# Nanobody design against a DUF3850 protein

The target is a bacterial DUF3850 domain-containing protein: MIHQLKVLPDYYQAVIDRRKTFEIRKNDRDFQVGDLVILKEFDGAEFTKRNAKAQITYICDYAQSEDYVVFSIKLIEIGSGRECQNVLT

The starting nanobody, numbered sequentially like the target, is: EVQLVESGGGLVQAGGSLGLSCSASGLILSIGLTGWYRQAPGKQREFVARITASGDTKYADTVKGRFTISRDNAKNTVYLQMNSLKPEDTAVYYCSSITEPDDEYWGQGTLVTVSS

Structure prediction before any mutation:
């Protein structure tokens, strides 16, 4: 399954810097381990052209509000417009 | 319970100034993206200004140089200083805050009327 997720600029930057390796989301999309997520940067006015692809590697709902999950991600590609690059080296 | 409360709206003459406040409870504004949006009668809601967690600002072209967004982390409050007001700035102004894309919160709005 591929999910498209909106990410704020500071969070997006933390993901591509590998400082943020997780997401907290309302599980209204039935997130599953192995699913792909496209993280699309939204700056409050519009989607920018920055996006990143990651894979869900672990999911937990312990101590979360109802319907929320925490899932870990492994960054696969960073895009700018159409271009994507592998970030795992 | 998350709550955003706008205040500071009112009637002002063209060329005047007005300051809006957005106070939050149940939500920490300094870790998210907080912005101001406005809706004039019969028009769609439009972006005005926003401030990111790191303090980076963005403005709509129609307000650049006249409006200033700022944040007071100790008071958990975001402000919009509006100078050189024009009748076309007349609208209901809404505060919105986003921590994660699925957690978008809106205030009830404050009316700003700019008379000629």
């Amino acid at each position: 399954m591929i999910h498209q997720l909106k990410v704020l600029p500071d969070y997006y930057q933390a993901v591509i810097d590998r400082r943020k390796t997780f997401e907290i989301r309302k599980n209204d999309r039935d997130f599953q381990v192995g699913d792909l997520v496209i993280l699309k940067e939204f700056d409050g006015a519009e989607f920018t052209k920055r996006n990143a692809k990651a894979q869900i590697t672990y999911i937990c709902d312990y101590a979360q509000s109802e319907d929320y999950v925490v899932f870990s991600i492994k960054l696969i590609e960073i895009g700018s417009g159409r271009e994507c690059q592998n970030v795992l080296t | 319970e998350v709550q955003l409360v706008e205040s500071g709206g009112g009637l002002v003459q063209a060329g005047g100034s007005l300051g809006l406040s957005c106070s939050a409870s149940g939500l920490i504004l300094s870790i998210g993206l907080t912005g101001w949006y406005r809706q004039a009668p019969g028009k769609q809601r439009e972006f005005v200004a926003r401030i990111t967690a790191s303090g980076d600002t963005k403005y709509a072209d129609t307000v650049k140089g006249r409006f200033t967004i700022s944040r007071d982390n100790a008071k958990n409050t975001v402000y919009l200083q509006m100078n050189s007001l024009k009748p076309e700035d007349t609208a209901v102004y809404y505060c919105s805050s986003i921590t994660e894309p699925d957690d978008e919160y809106w205030g009830q709005g404050t009316l700003v009327t700019v008379s000629s």

Every structure and binding outcome described here is computed rather than measured.

1. Does changing the binder's aspartate 102 to phenylalanine give the target a stronger predicted partner than the starting design? Yes, a stronger one. In the CDR3 loop, Asp102 only grazes target Arg25, whereas Phe102 rests against target Lys6, Val7, Leu8 and Phe42. An aromatic ring probably suits this largely nonpolar patch better than a small, charged side chain. This variant becomes the baseline.

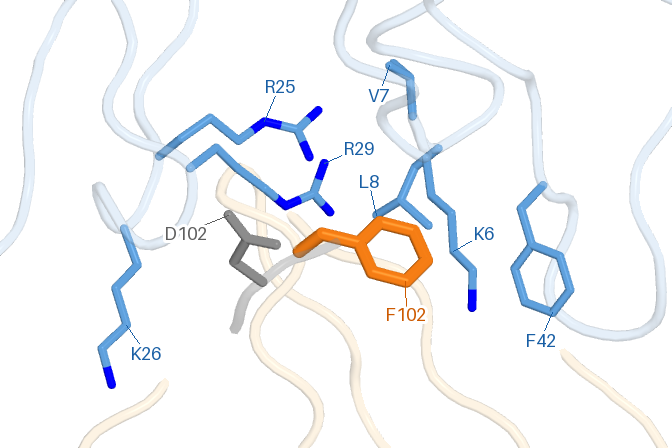
Aspartate 102 to phenylalanine near target Lys6, Val7, Leu8, Arg25 and Phe42, with the old side chain gray, the new one orange and target residues blue. Each close-up shows one of several predicted models, with close polar atoms joined by dashes; a bond that most other predictions lack is treated as absent in the text.

2. Is isoleucine 31 to arginine, in CDR1, expected to increase the binder's affinity? No, a decrease is expected. The backbone of Ile31 hydrogen-bonds to target Tyr11, while Arg31 hardly reaches that residue. The long, charged side chain finds no partner and may shift the loop.

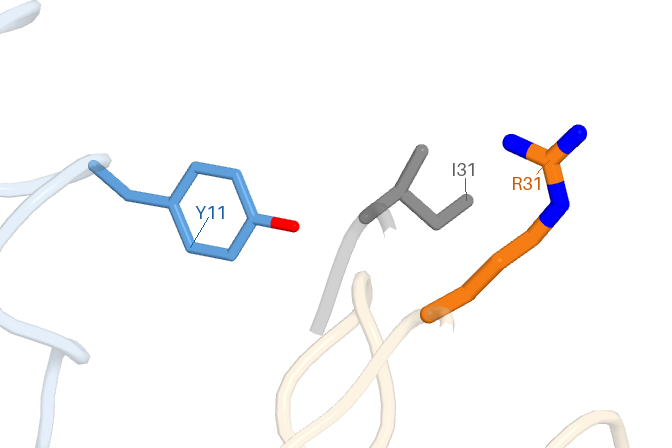
Isoleucine 31 to arginine beside target Tyr11.

3. Would you expect serine 54 to leucine in CDR2, with proline 101 to tyrosine in CDR3, to destabilise the complex? Yes, the modelled complex is much less stable. Leu54 touches target Asp10 but loses both hydrogen bonds that Ser54 makes to it. Tyr101 keeps proline's contact with target Ile24 but not with Tyr68. Either substitution could be responsible, or both.

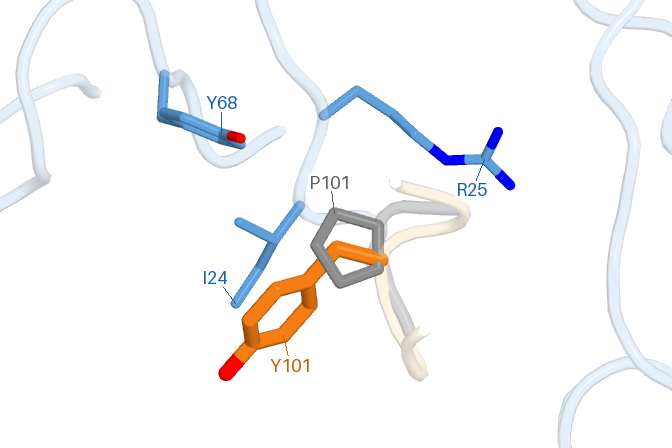
Proline 101 to tyrosine near target Ile24, Arg25 and Tyr68.

4. Do glutamate 100 to aspartate and aspartate 103 to serine, both in CDR3, help or harm predicted binding? Together they harm it greatly. Asp100 retains the salt bridge to target Lys20, but no longer packs against it and lies near the like charge of target Glu23. Ser103 gives up a hydrogen bond and packing with target Tyr68. Both side chains may be too short, though their effects cannot be separated.

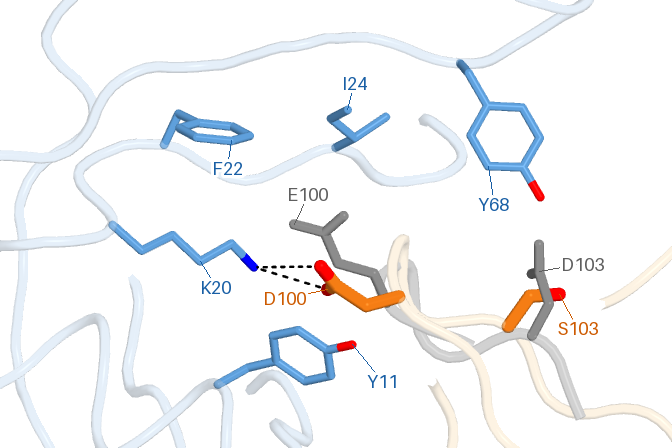
Glutamate 100 to aspartate and aspartate 103 to serine, with target Tyr11, Lys20 and Tyr68.

5. Is the binder with only serine 54 to glycine predicted to improve on the baseline? No, it is a step backward. Ser54 hydrogen-bonds to target Asp10 through both backbone and side chain, and Gly54 makes neither bond. A small hydroxyl group seems well suited to this carboxylate.

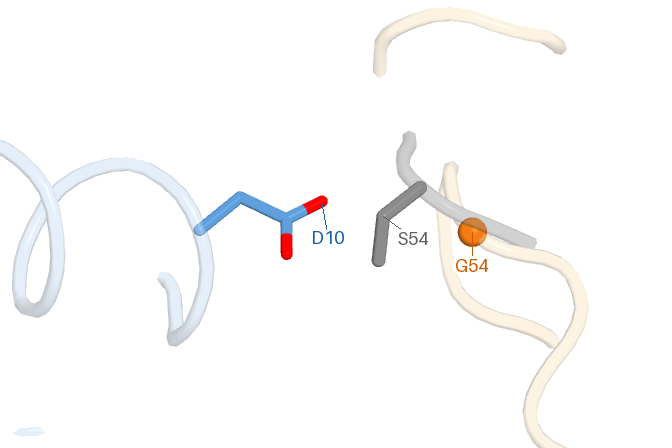
Serine 54 to glycine beside target Asp10.

6. Does changing the binder's phenylalanine 102 to glutamine give the target a stronger partner? No, the prediction is a weaker one. Gln102 hydrogen-bonds to target Glu23 and the backbone of Leu8, and lies against Tyr11 and Arg25. These new contacts apparently cannot replace the ring's fit against target Lys6, Val7, Leu8 and Phe42.

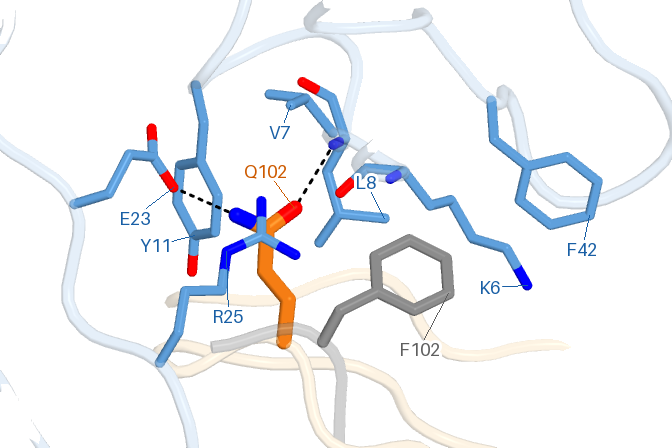
Phenylalanine 102 to glutamine among target Leu8, Tyr11, Glu23, Arg25 and Phe42.

7. Are glycine 32 to leucine in CDR1 and phenylalanine 102 to aspartate in CDR3 expected to raise affinity? No, a large drop is expected. Position 32 merely trades a faint contact with target Leu8 for one with Tyr11. Asp102 forms a salt bridge with target Lys6 but abandons Val7, Leu8 and Phe42. Losing the ring probably matters, given the first variant, although Leu32 may contribute.

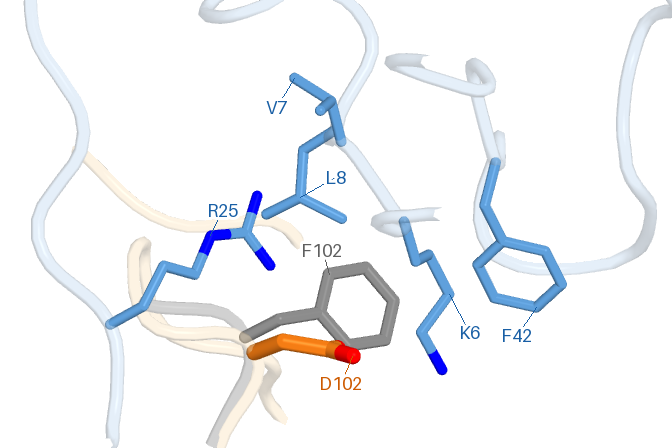
Phenylalanine 102 to aspartate near target Lys6, Val7, Leu8 and Phe42.

8. Would you expect glutamate 100 to tyrosine in the binder to destabilise the complex? Yes, it is predicted to. Tyr100 still touches target Tyr11 and Lys20 and adds Ile24, but a hydrogen bond replaces the salt bridge to Lys20. Binder Pro101 also loses contact with target Tyr68. The charge pair may be worth more than the added surface.

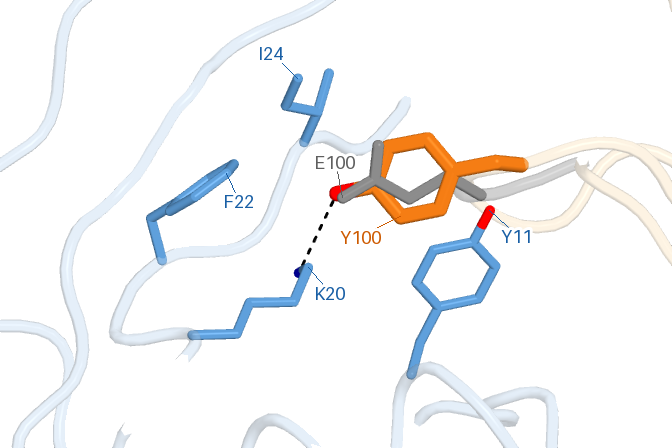
Glutamate 100 to tyrosine with target Tyr11, Lys20 and Ile24.

9. Does serine 54 to glycine, combined with lysine 58 to arginine in CDR2, help or harm? It harms computed binding severely. Gly54 again loses the hydrogen bonds to target Asp10, and binder Ala53 loses its backbone bond there too. Arg58 preserves lysine's salt bridges to target Asp43 and Glu46. The pair fares worse than Gly54 alone, suggesting a cost from arginine that its own contacts do not explain.

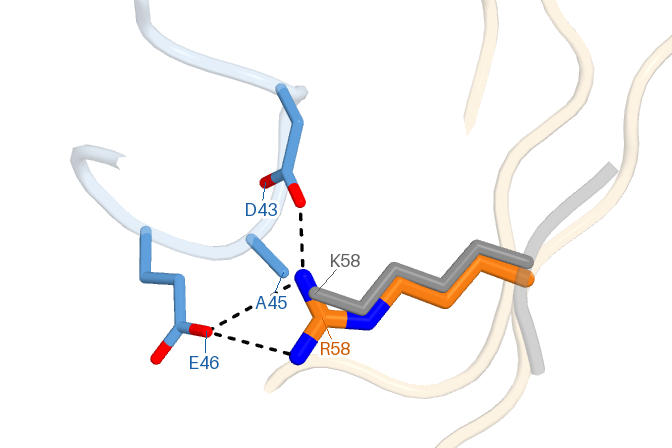
Lysine 58 to arginine near target Asp43, Ala45 and Glu46.

10. Is the variant with threonine 52 to leucine and alanine 53 to glycine, both in CDR2, predicted to improve on the baseline? Yes, it is an improvement. Thr52 only brushes target Asp10, while Leu52 settles against both Pro9 and Asp10. Gly53 gives up alanine's packing and backbone hydrogen bond with Asp10. Covering the nonpolar proline may outweigh that loss, but neither substitution is tested alone. Both join the baseline.

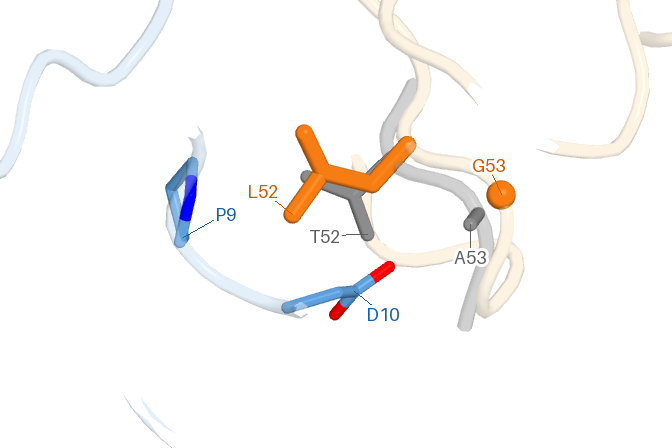
Threonine 52 to leucine and alanine 53 to glycine beside target Pro9 and Asp10.

11. Does changing the binder's glutamate 100 to phenylalanine make it a stronger partner than this baseline? No, it is modelled as a far weaker one. Phe100 contacts target Tyr11, Lys20 and Ile24, as tyrosine does, but offers Lys20 neither a salt bridge nor a hydrogen bond. Binder Phe102 also slips away from target Phe42. This again suggests that Lys20 favors an acidic partner.

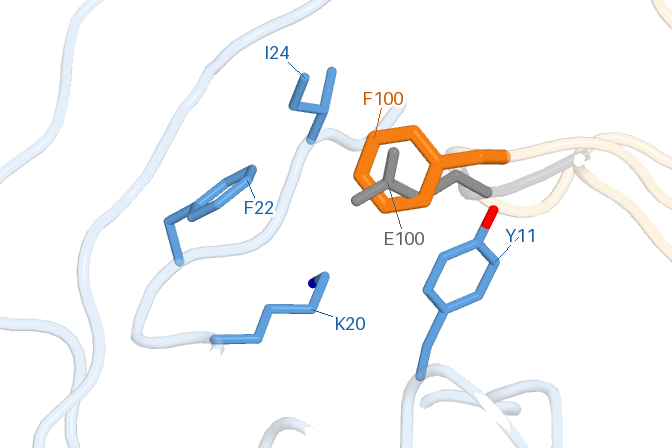
Glutamate 100 to phenylalanine with target Tyr11, Lys20 and Ile24.

12. With Leu52 and Gly53 in place, is phenylalanine 102 to glutamine expected to increase the binder's affinity? No, a steep decrease is expected. This time Gln102 only leans on target Arg25, with no hydrogen bonds to offset the lost nonpolar contacts, which may explain the larger penalty.

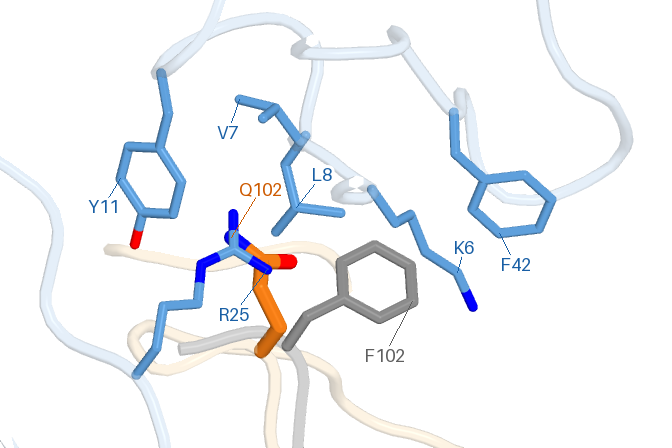
Phenylalanine 102 to glutamine near target Lys6, Val7, Leu8, Arg25 and Phe42.

13. Would you expect the binder substitutions isoleucine 31 to leucine and serine 54 to glycine to destabilise the complex? Yes, predicted stability falls sharply. Leu31 makes a backbone hydrogen bond to target Tyr11, which Ile31 only skims in this baseline. However, Gly54 loses both bonds to target Asp10, and binder Leu52 loses its contact there. The loosened hold on Asp10 is a plausible cause, though leucine's share is unknown.

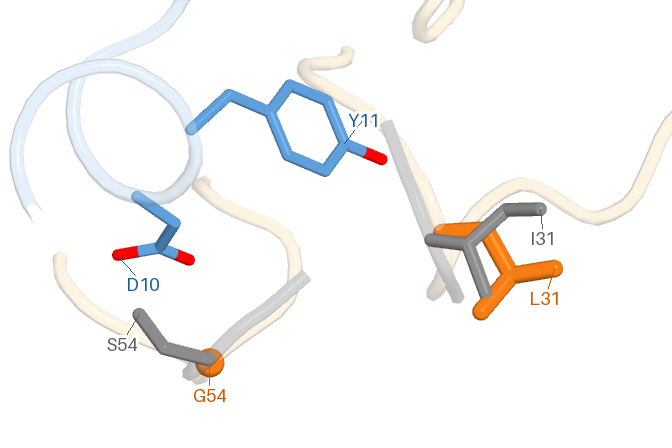
Serine 54 to glycine and isoleucine 31 to leucine, with target Asp10 and Tyr11.

14. Does proline 101 to tyrosine, on its own, help or harm the binder? It harms predicted binding. Pro101 touches both Ile24 and Tyr68 of the target, whereas Tyr101 touches only Ile24. The bulkier ring probably fits this spot less well.

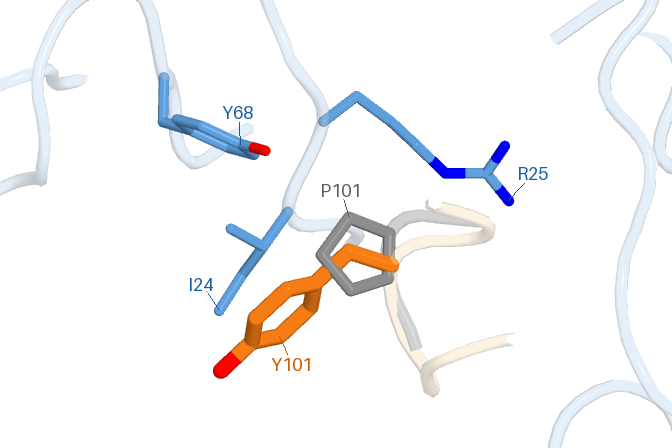
Proline 101 to tyrosine beside target Ile24, Arg25 and Tyr68.

15. Is the binder with phenylalanine 102 to glutamate predicted to improve on the baseline? No, it is a large step backward. Glu102 gains a salt bridge to target Arg25 and a hydrogen bond to the backbone of Lys6, but leaves Val7, Leu8 and Phe42. Binder residues 100, 101 and 103 lose packing too, so the ring may help seat the whole loop.

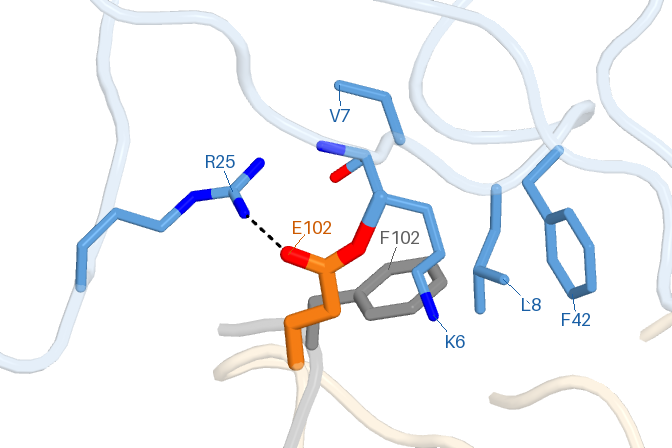
Phenylalanine 102 to glutamate among target Lys6, Val7, Leu8, Arg25 and Phe42.

16. Does changing the binder's proline 101 to serine give the target a stronger partner? Yes, the prediction is a stronger one. Ser101 exchanges proline's packing against target Ile24 and Tyr68 for a hydrogen bond to the backbone of Ile24. Serine is small and, unlike proline, can donate hydrogen bonds, which probably suits a close approach to the target's main chain. The substitution is kept.

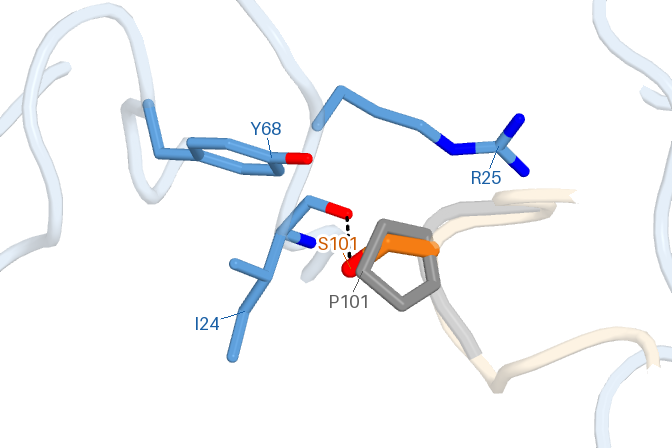
Proline 101 to serine near target Ile24, Arg25 and Tyr68.

The best design combines threonine 52 to leucine, alanine 53 to glycine, proline 101 to serine and aspartate 102 to phenylalanine. It is predicted to bind far better than the starting nanobody, with a confidently modelled interface.

Its sequence is: EVQLVESGGGLVQAGGSLGLSCSASGLILSIGLTGWYRQAPGKQREFVARILGSGDTKYADTVKGRFTISRDNAKNTVYLQMNSLKPEDTAVYYCSSITESFDEYWGQGTLVTVSS

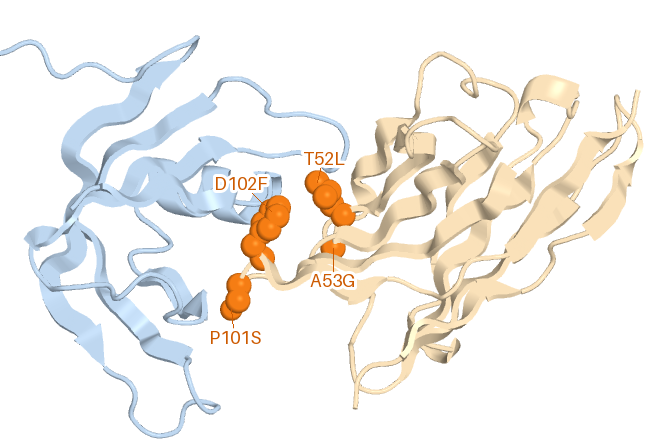
The whole final complex, with the target pale blue, the binder pale orange and side chains that differ from the start as orange spheres.

In CDR3, the predictions favor phenylalanine at 102 to cover target Lys6, Val7, Leu8 and Phe42. Around it they favor polar partners: glutamate at 100 for target Lys20, serine at 101 for the backbone of target Ile24 and, less certainly, aspartate at 103 for target Tyr68.

In CDR2, they favor serine at 54 for target Asp10, the Leu52 and Gly53 pair beside target Pro9 and Asp10, and lysine at 58 for target Asp43 and Glu46. Binder Leu33, Tyr37, Phe47, Arg50 and Ile98 add contacts with target Leu8 and the loop from Asp43 to Ala45, though no variant tests them.

The predictions disfavor polar or acidic residues at binder position 102, aromatic rings at 100, tyrosine at 101, arginine at 31 and glycine at 54. In these models, a new hydrogen bond or salt bridge does not make up for uncovering the target's nonpolar patch.